Designing a minibinder against a Streptomyces AIM24 family protein

This site on an AIM24 family protein from Streptomyces poses two chemical problems at once. One of the target's helices exposes a strip of hydrophobic side chains, while the surface around it is rich in arginine. A binder has to cover the greasy strip and also accommodate the positive charges at its edges. The starting design is a helical minibinder of 94 residues. All structures and binding outcomes here are predictions from modeled complexes, and none is a measurement.

Target sequence: MAKTALSVHKQGDTYVVDGLGSPSGALKFGRGMRTGTVTMGGRALPIAATGRLRTRVTAGEDAILCLDGQGAFVPGSGAPVEWRTSRPRRGRYHAALVRGSDLIDFSLARSDGKSVQISVDGHWDQLELIALAGSFALLSRRRGDTYLKMAFAGIVSHGPH

Starting binder sequence: SKLEKVLERLRELMLKALKESDDMEEFLEKVEDVVLEIFEKNPDLYPDSKKSNEKVVKAIKEVLNDPDIKSFKEFARKVFQAIVDKLREIAENN

In silico complex, binder last:
């Protein structure tokens, strides 16, 4: 019944989870926010968005987590999961990780928000990793959309014949 | 020429779609609608608007899936050029 509210926010050069009792992880982005590193428990996991629209996210060298609309998995889940994304509404990006009746909702302000808001329903193993990865997915997509919008504006306005 | 006017209309409608779109997925969907509108409004150049639109959509998908494109600027250029090239090709073969 009870939902847990979390957020992932920027703290210096990293992003950290707020709303967990003893958080131990952080997310640091590479340039352009297409790649990054999640540190947890003294271990560093690469994380990356792939595809032209940055719609697939994988974490770990052996992909221990994948957020993709065509197939998702997270550590510790025995049941199938689905990564759902939607177009921004009311100035916010939205995504959800769904496992039966269990749900994690992510939202991020489109234009200038520094934190990802997260609502957790159900029990999820490695929730901190999932929170950081879902937040990476939205933050990376937002940056990619900005870059692509700027590129298209330039090409269509002034591009070659 | 009539084709040059069509290409200028394409630029205008694409810039409008870009301004109105909240993200790039929405923008690319609107681009398909823009291209279809151009085909439907110019039946003398594009008598089979559905078939013409399918060719453009295929060309865009090929750019989307091209692993050799490394930058956003190169991607945007290739998408726009693919649309322009198909509009020219189809009109010239009509």
């Amino acid at each position: 019944m009870a939902k847990t509210a979390l957020s992932v926010h920027k703290q210096g050069d990293t992003y950290v989870v707020d709303g967990l009792g003893s958080p131990s992880g952080a997310l640091k982005f590479g340039r352009g926010m297409r790649t990054g590193t999640v540190t947890m428990g003294g271990r560093a996991l690469p994380i990356a968005a792939t595809g032209r629209l940055r719609t697939r996210v994988t974490a770990g060298e052996d992909a221990i987590l994948c957020l993709d609309g065509q197939g998702a998995f997270v550590p510790g889940s025995g049941a199938p999961v689905e990564w759902r994304t939607s177009r921004p509404r009311r100035g916010r990006y939205h995504a959800a990780l769904v496992r039966g009746s269990d749900l994690i909702d992510f939202s991020l302000a489109r234009s200038d928000g520094k934190s990802v808001q997260i609502s957790v329903d159900g029990h999820w193993d490695q929730l901190e990793l999932i929170a950081l990865a879902g937040s990476f997915a939205l933050l990376s997509r937002r940056r990619g959309d900005t870059y692509l919008k700027m590129a298209f504006a330039g090409i269509v306005s002034h591009g070659p014949h | 020429s009539k084709l040059e006017k069509v290409l200028e209309r394409l630029r205008e409608l694409m810039l409008k779609a870009l301004k109105e779109s909240d993200d790039m997925e929405e923008f690319l969907e609107k681009v398909e609608d823009v291209v279809l509108e151009i085909f439907e409004k110019n039946p003398d150049l594009y008598p089979d608007s559905k078939k013409s639109n399918e060719k453009v959509v295929k060309a865009i998908k090929e750019v989307l899936n091209d692993p050799d494109i490394k930058s956003f600027k190169e991607f945007a250029r290739k998408v726009f050029q693919a649309i322009v090239d198909k509009l020219r090709e189809i009109a010239e073969n009509n």

The target's strip runs through Leu148, Ala151, Phe152, Ile155 and Val156, with Arg52, Arg87, Arg110 and Arg141 around it. The binder meets it with helices 1, 2 and 4, while its loops reach toward the arginines. Each variant is made from, and compared with, the current lead, which is initially the starting design.

1. The variant with Met24Phe, Pro67Ser and Phe80Gly ranks far worse than the current lead. In the lead, the binder's Met24, on helix 2, lies against the target's Asp145, Leu148, Lys149 and Phe152, and its backbone hydrogen-bonds to Asp145. The binder's Phe80, on helix 4, covers the target's Ile155 and Val156, while its loop residue Pro67 only grazes the target's Arg52. The variant cannot be placed reliably on the target, so its contacts are unknown. A rigid ring may crowd the space that suits methionine, and glycine removes hydrophobic cover while loosening a helix, but the changes cannot be judged separately.

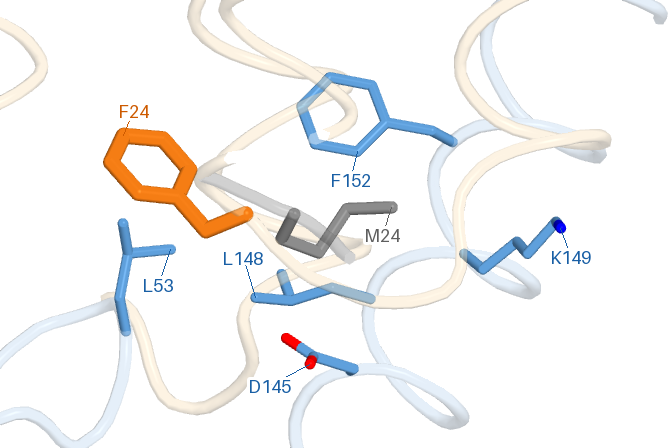
Met24Phe overlaid on the lead's pose beside target Leu53, Asp145, Leu148, Lys149 and Phe152, with the old side chain gray, the new one orange and target residues blue. Each close-up shows one of several predicted models, with close polar atoms joined by dashes; the text goes by what most predictions agree on, which may be fewer bonds.

2. Phe72Asp ranks better and becomes the current lead. The phenylalanine, on binder helix 4, rests against the target's Arg54, Gly144, Tyr147 and Leu148. Aspartate keeps the Leu148 contact, gives up the others and forms a salt bridge with the target's Arg52. As the only change, it earns the credit. The likely lesson is that this position, where the hydrophobic strip meets an arginine, gains more from a complementary charge than from a broad aromatic contact.

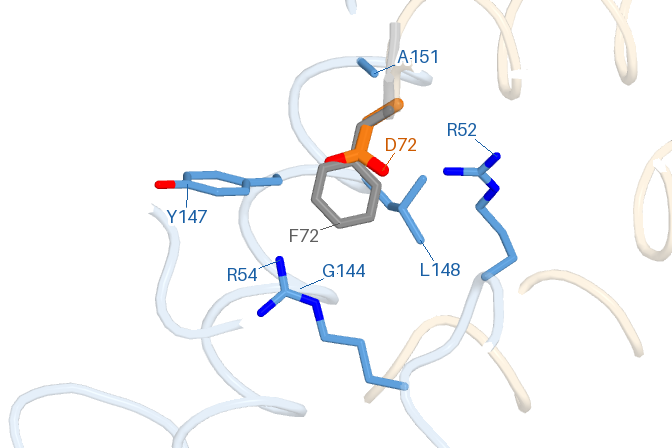
Phe72Asp with target Arg52, Arg54, Gly144, Tyr147, Leu148 and Ala151.

3. With Leu28Met, the ranking is about the same, and the lead stays. The leucine, on binder helix 2, makes only faint contact with the target's Leu53 and Phe152, whereas methionine settles against Phe152. One hydrophobic side chain seems able to stand in for the other here, and the closer contact brings no predicted gain.

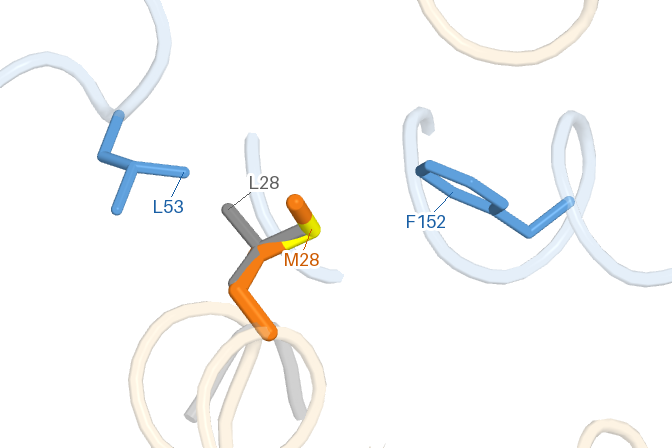
Leu28Met with target Leu53 and Phe152.

4. Combining Ser71Glu, Asp72Leu and Gln81Arg is computed to be strongly unfavorable. In the lead, the binder's loop residue Ser71 brushes the target's Arg52, Asp72 forms the salt bridge with that arginine, and Gln81, on helix 4, meets the target's Pro160. No dependable bound arrangement emerges for the variant. Leucine cannot form the salt bridge, and the neighboring glutamate does not rescue the design. Still, the starting design is modeled in a complex with an uncharged residue at 72, so the lost charge may be only part of the cause.

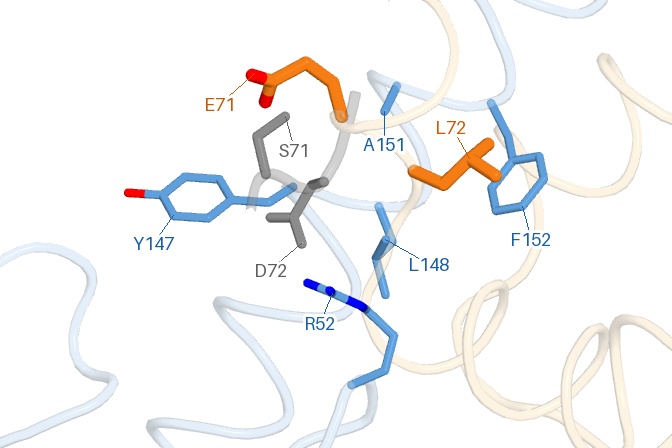
Asp72Leu and Ser71Glu overlaid on the lead's pose, with target Arg52, Tyr147, Leu148, Ala151 and Phe152.

5. On its own, Glu29Lys ranks far worse. The glutamate, on binder helix 2, forms a salt bridge with the target's Arg87, and with lysine there the model finds no convincing complex. Reversing the charge removes an attraction and puts a positive group near the arginine, which plausibly explains the result in this particular sequence. The lead keeps Glu29.

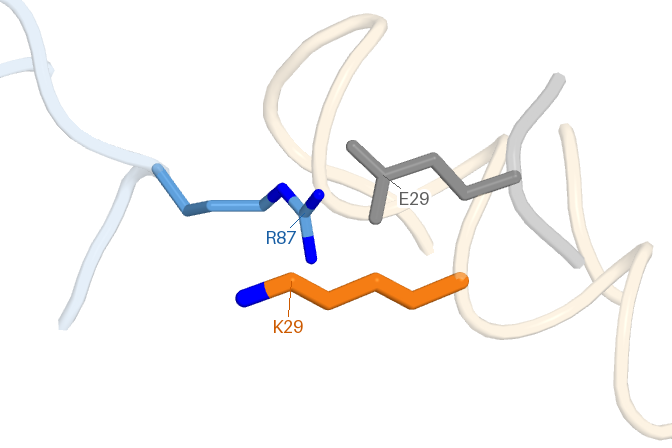
Glu29Lys overlaid on the lead's pose, with target Arg87.

6. Asp22Gly leaves the ranking essentially unchanged and is not adopted. The aspartate, in the loop between binder helices 1 and 2, touches the target's Pro88 and forms a salt bridge with its Arg110. Glycine loses both interactions but hydrogen-bonds to Arg110 through its backbone. That bond may compensate, or the salt bridge may contribute little, as is common for charge pairs exposed to water.

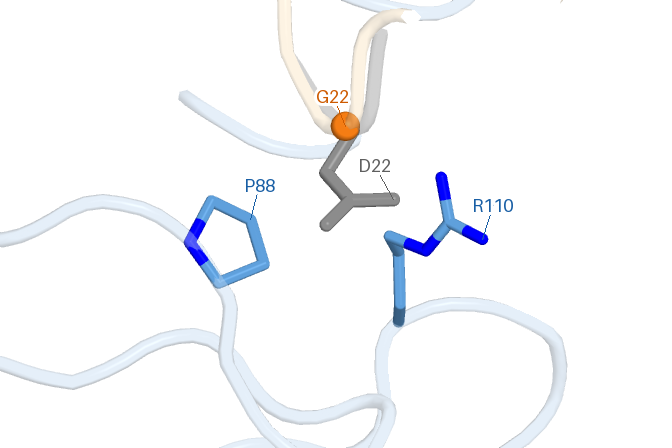
Asp22Gly with target Pro88 and Arg110.

7. The variant carrying Glu8Asp ranks level with the current lead, which is retained. The glutamate, on binder helix 1, has no consistent partner on the target, and the aspartate just skims the target's His161. Shortening a peripheral side chain while keeping its charge appears to matter little.

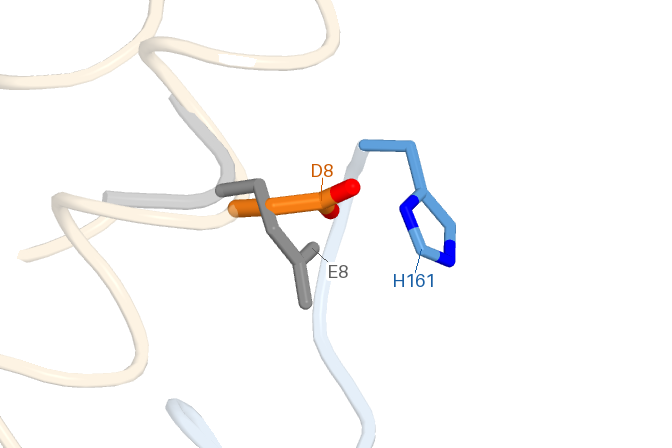
Glu8Asp with target His161.

8. Together, Phe27Trp, Ala76Val and Val79Gln rank far worse. All three binder residues normally gather around the target's Phe152, with Phe27 coming from helix 2 and the other two from helix 4; Ala76 also meets the target's Ala151. The variant's position on the target is too uncertain to describe. Tryptophan and valine add bulk to what looks like a snug fit, and glutamine brings a polar amide into hydrophobic surroundings. Any of these could be responsible.

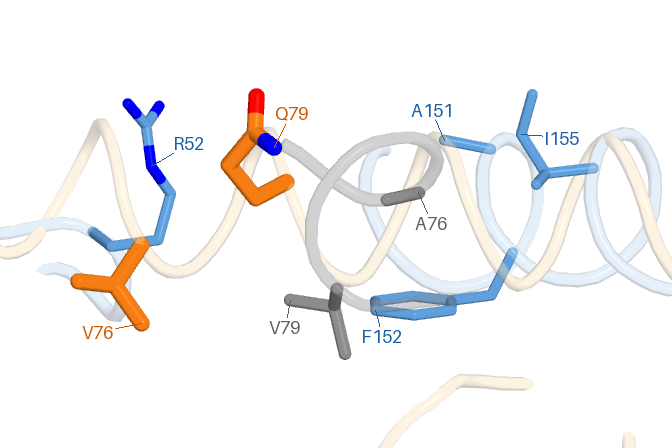
Ala76Val and Val79Gln overlaid on the lead's pose, with target Arg52, Ala151, Phe152 and Ile155.

9. Leu15Tyr, Glu26Gly and Arg77Phe are computed to be roughly neutral as a set, so none is carried forward. On binder helix 1, tyrosine keeps the leucine's contact with the target's Val156 and extends to Ser157. On helix 2, position 26 is only marginally in touch with the target's Arg87 before and after, while the binder's Glu25 gains a contact with that arginine. On helix 4, phenylalanine engages the target's Ile155 less than the arginine does. These positions appear tolerant, although small gains and losses could be canceling.

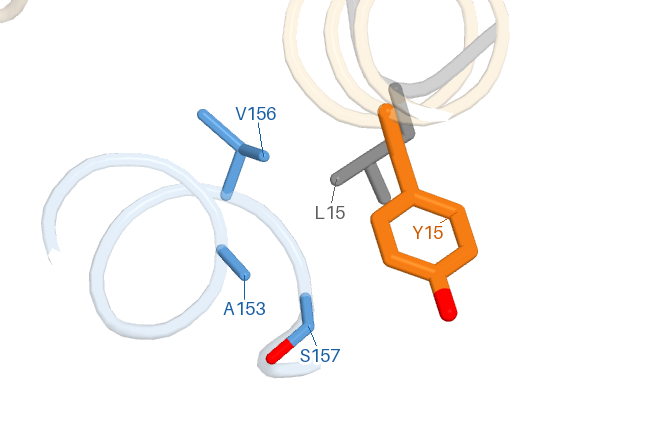
Leu15Tyr with target Ala153, Val156 and Ser157.

10. The combination of Glu8Asp, Arg11Pro and Glu29Lys ranks better, and all three changes pass into the current lead. On binder helix 1, Asp8 lightly touches the target's Pro160, and Pro11 keeps the arginine's contact with the target's Val156 while also reaching Pro160. On helix 2, Lys29 has no stable target contact, and the binder's Glu26 takes over the salt bridge to the target's Arg87. That handover may explain why a change so unfavorable alone in variant 5 is tolerated here. Because Glu8Asp alone is neutral, Arg11Pro is a tempting source of the gain, as it removes a positive charge beside a hydrophobic patch. However, it is never tried alone, and proline usually strains a helix, so the credit stays with the combination.

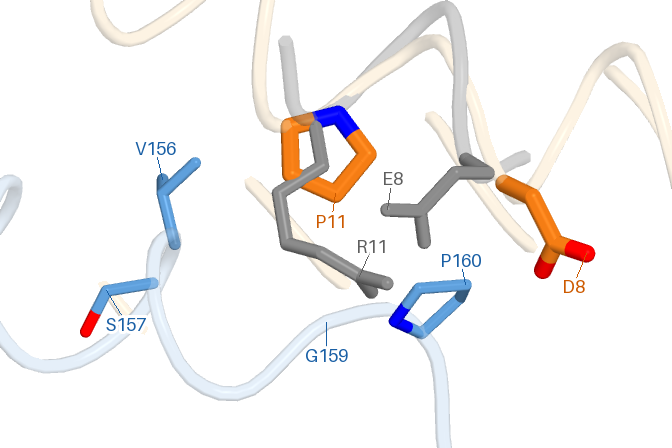
Arg11Pro and Glu8Asp with target Val156, Ser157, Gly159 and Pro160.

11. Glu25Asp, Phe75Trp and Gln81Thr prove strongly unfavorable in the computation. Binder position 25, on helix 2, keeps a faint contact with the target's Leu53 and loses one with Arg141, and position 81 has no lasting target contact in either form. Trp75, on helix 4, meets the same target residues as the phenylalanine: Arg52, Leu148 and Phe152. Elsewhere the binder even gains contacts, with Leu15 reaching the target's Ala153, Met24 reaching Leu53 and Ser21 making a backbone hydrogen bond to Lys149. The contacts do not explain the drop, though strain from the larger ring is one possibility.

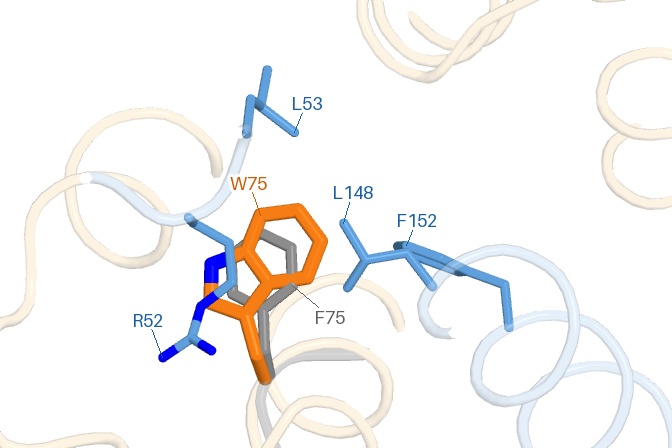
Phe75Trp with target Arg52, Leu53, Leu148 and Phe152.

12. With Asp23Ser, Lys73Leu and Val79Lys, the design ranks far worse. In the lead, the binder's loop residue Asp23 touches the target's Pro88 and forms a salt bridge with Arg141, although it also lies near the like-charged Asp145. On binder helix 4, Lys73 leans on the target's Ile155 and Val79 on Phe152. The variant yields no trustworthy complex. Serine would ease the repulsion but forfeit the salt bridge, and lysine at 79 would put a charge into the hydrophobic center. The latter is a plausible cause, but it is not isolated.

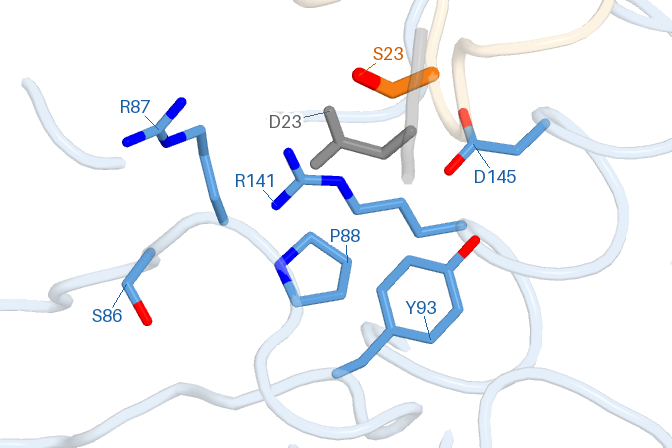
Asp23Ser overlaid on the lead's pose, with target Ser86, Arg87, Pro88, Tyr93, Arg141 and Asp145.

13. The set Met14Trp, Phe75Val and Arg77Tyr also ranks far worse. In the lead, Met14, on binder helix 1, contacts the target's Val156; on helix 4, Phe75 spans the target's Arg52, Leu148 and Phe152, and Arg77 rests on Ile155. The model cannot settle on a placement for the variant. Valine may leave a cavity at 75, and tryptophan may crowd position 14. An aromatic residue at 77 is tolerated in variant 9, making the tyrosine a less likely cause. Variant 11 and this one suggest that size matters at 75, though both carry other changes.

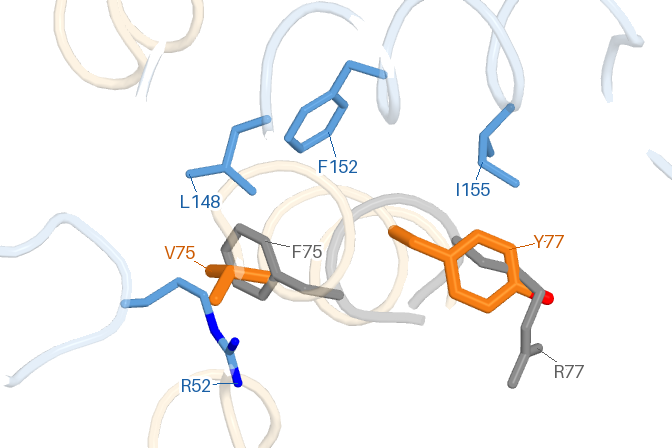
Phe75Val and Arg77Tyr overlaid on the lead's pose, with target Arg52, Leu148, Phe152 and Ile155.

14. Asp72Lys, Val79Leu and Phe80Val, all on binder helix 4, are computed to be very unfavorable. The lead's Asp72 pairs with the target's Arg52, its Val79 meets Phe152, and its Phe80 stretches across Ile155, Val156, Gly159 and Pro160. No reliable complex is obtained for the variant. Lysine would likely repel Arg52, leucine needs more room at 79, and valine would cover far less surface at 80. Each is a reasonable suspect, and their shares are unknown.

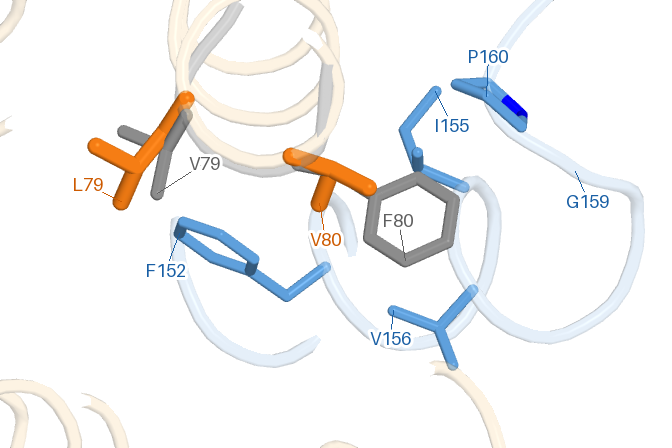
Phe80Val and Val79Leu with target Phe152, Ile155, Val156, Gly159 and Pro160.

15. Ser21Ile ranks about the same, leaving the lead in place. The serine, in the loop after binder helix 1, grazes the target's Arg110 and Lys149, and isoleucine grazes only Lys149. Other contacts shift: the target's Lys149 gains a backbone hydrogen bond with the binder's Leu18 and a salt bridge with Asp22, and the binder's Leu64 reaches the target's Leu53. Meanwhile the binder's Asp22 loses the target's Pro88, and its Pro11 loses Val156 and Pro160. These shifts may balance, and they caution against treating Pro11's contacts as essential.

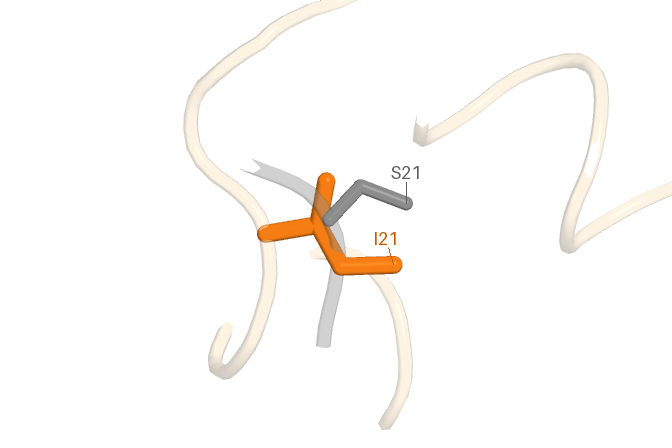
Ser21Ile, with no target residue near enough to be drawn.

16. The single change Phe27Leu ranks far worse. Both side chains, on binder helix 2, contact the target's Phe152. The binder's Ala76 loses its contact with the target's Ile155, while the binder's Ser21, Asp23 and Met24 gain interactions with the target's Lys149, Tyr93 and Leu53, respectively. These shifts alone do not account for so large a drop. Leucine probably fails to reproduce the phenyl ring's fit against Phe152 or its support of the binder's own helices. Being hydrophobic is evidently not enough here.

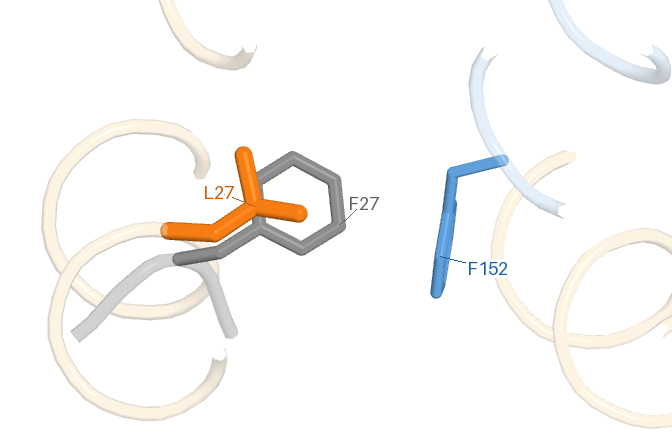
Phe27Leu with target Phe152.

17. Leu15Ile makes no appreciable difference to the ranking and is not kept. Either isomer, on binder helix 1, contacts the target's Val156, consistent with the tolerance seen in variant 9. The salt bridge between the binder's Glu26 and the target's Arg87 disappears without a predicted penalty, so it is probably not indispensable, and its role in variant 10 remains uncertain.

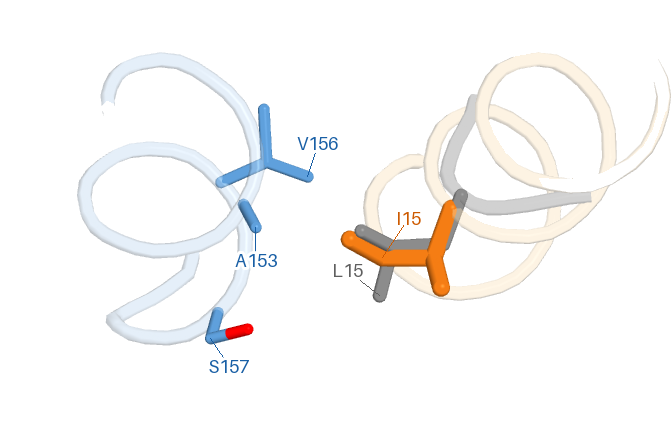
Leu15Ile with target Ala153, Val156 and Ser157.

The best design overall is variant 10, which carries Glu8Asp, Arg11Pro, Glu29Lys and Phe72Asp. It ranks far better than the starting design, and its interface is predicted with confidence.

Final binder sequence: SKLEKVLDRLPELMLKALKESDDMEEFLKKVEDVVLEIFEKNPDLYPDSKKSNEKVVKAIKEVLNDPDIKSDKEFARKVFQAIVDKLREIAENN

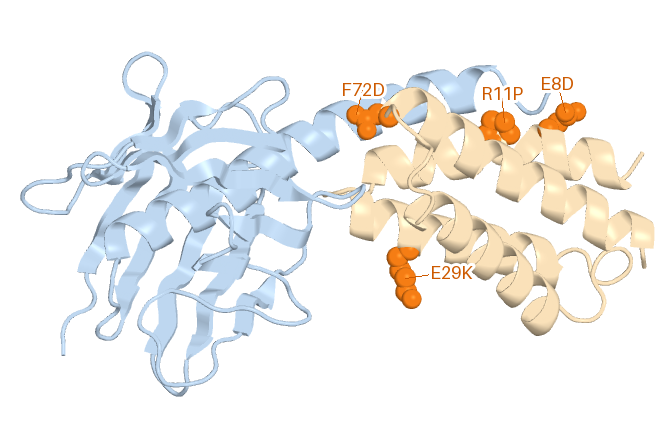
The whole final complex, with the target pale blue, the binder pale orange and side chains that differ from the start shown as orange spheres.

The predictions favor a closely fitted hydrophobic center around the target's Phe152, supplied by the binder's Leu18, Phe27, Phe75, Ala76 and Val79. The binder's Met24 covers the target's Leu148 and Lys149, and its Met14, Leu15 and Phe80 cover Val156. Phenylalanine at 27 has the most direct support. The evidence for keeping methionine at 14 and 24, phenylalanine at 75 and 80, alanine at 76 and valine at 79 comes from combined changes, but it argues against resizing these residues or making them polar. Binder positions 8, 15, 21, 22 and 28 accept the substitutions tried.

At the rim, the predictions favor acidic binder residues facing the target's arginines, most clearly Asp72 opposite Arg52. Other salt bridges look more negotiable, and reversing the charge at binder position 29 is favorable only in the company of Asp8 and Pro11. The safest course is to preserve the central fit, avoid adding positive charge near the arginines without checking the whole combination, and not mistake extra contacts for stronger predicted binding.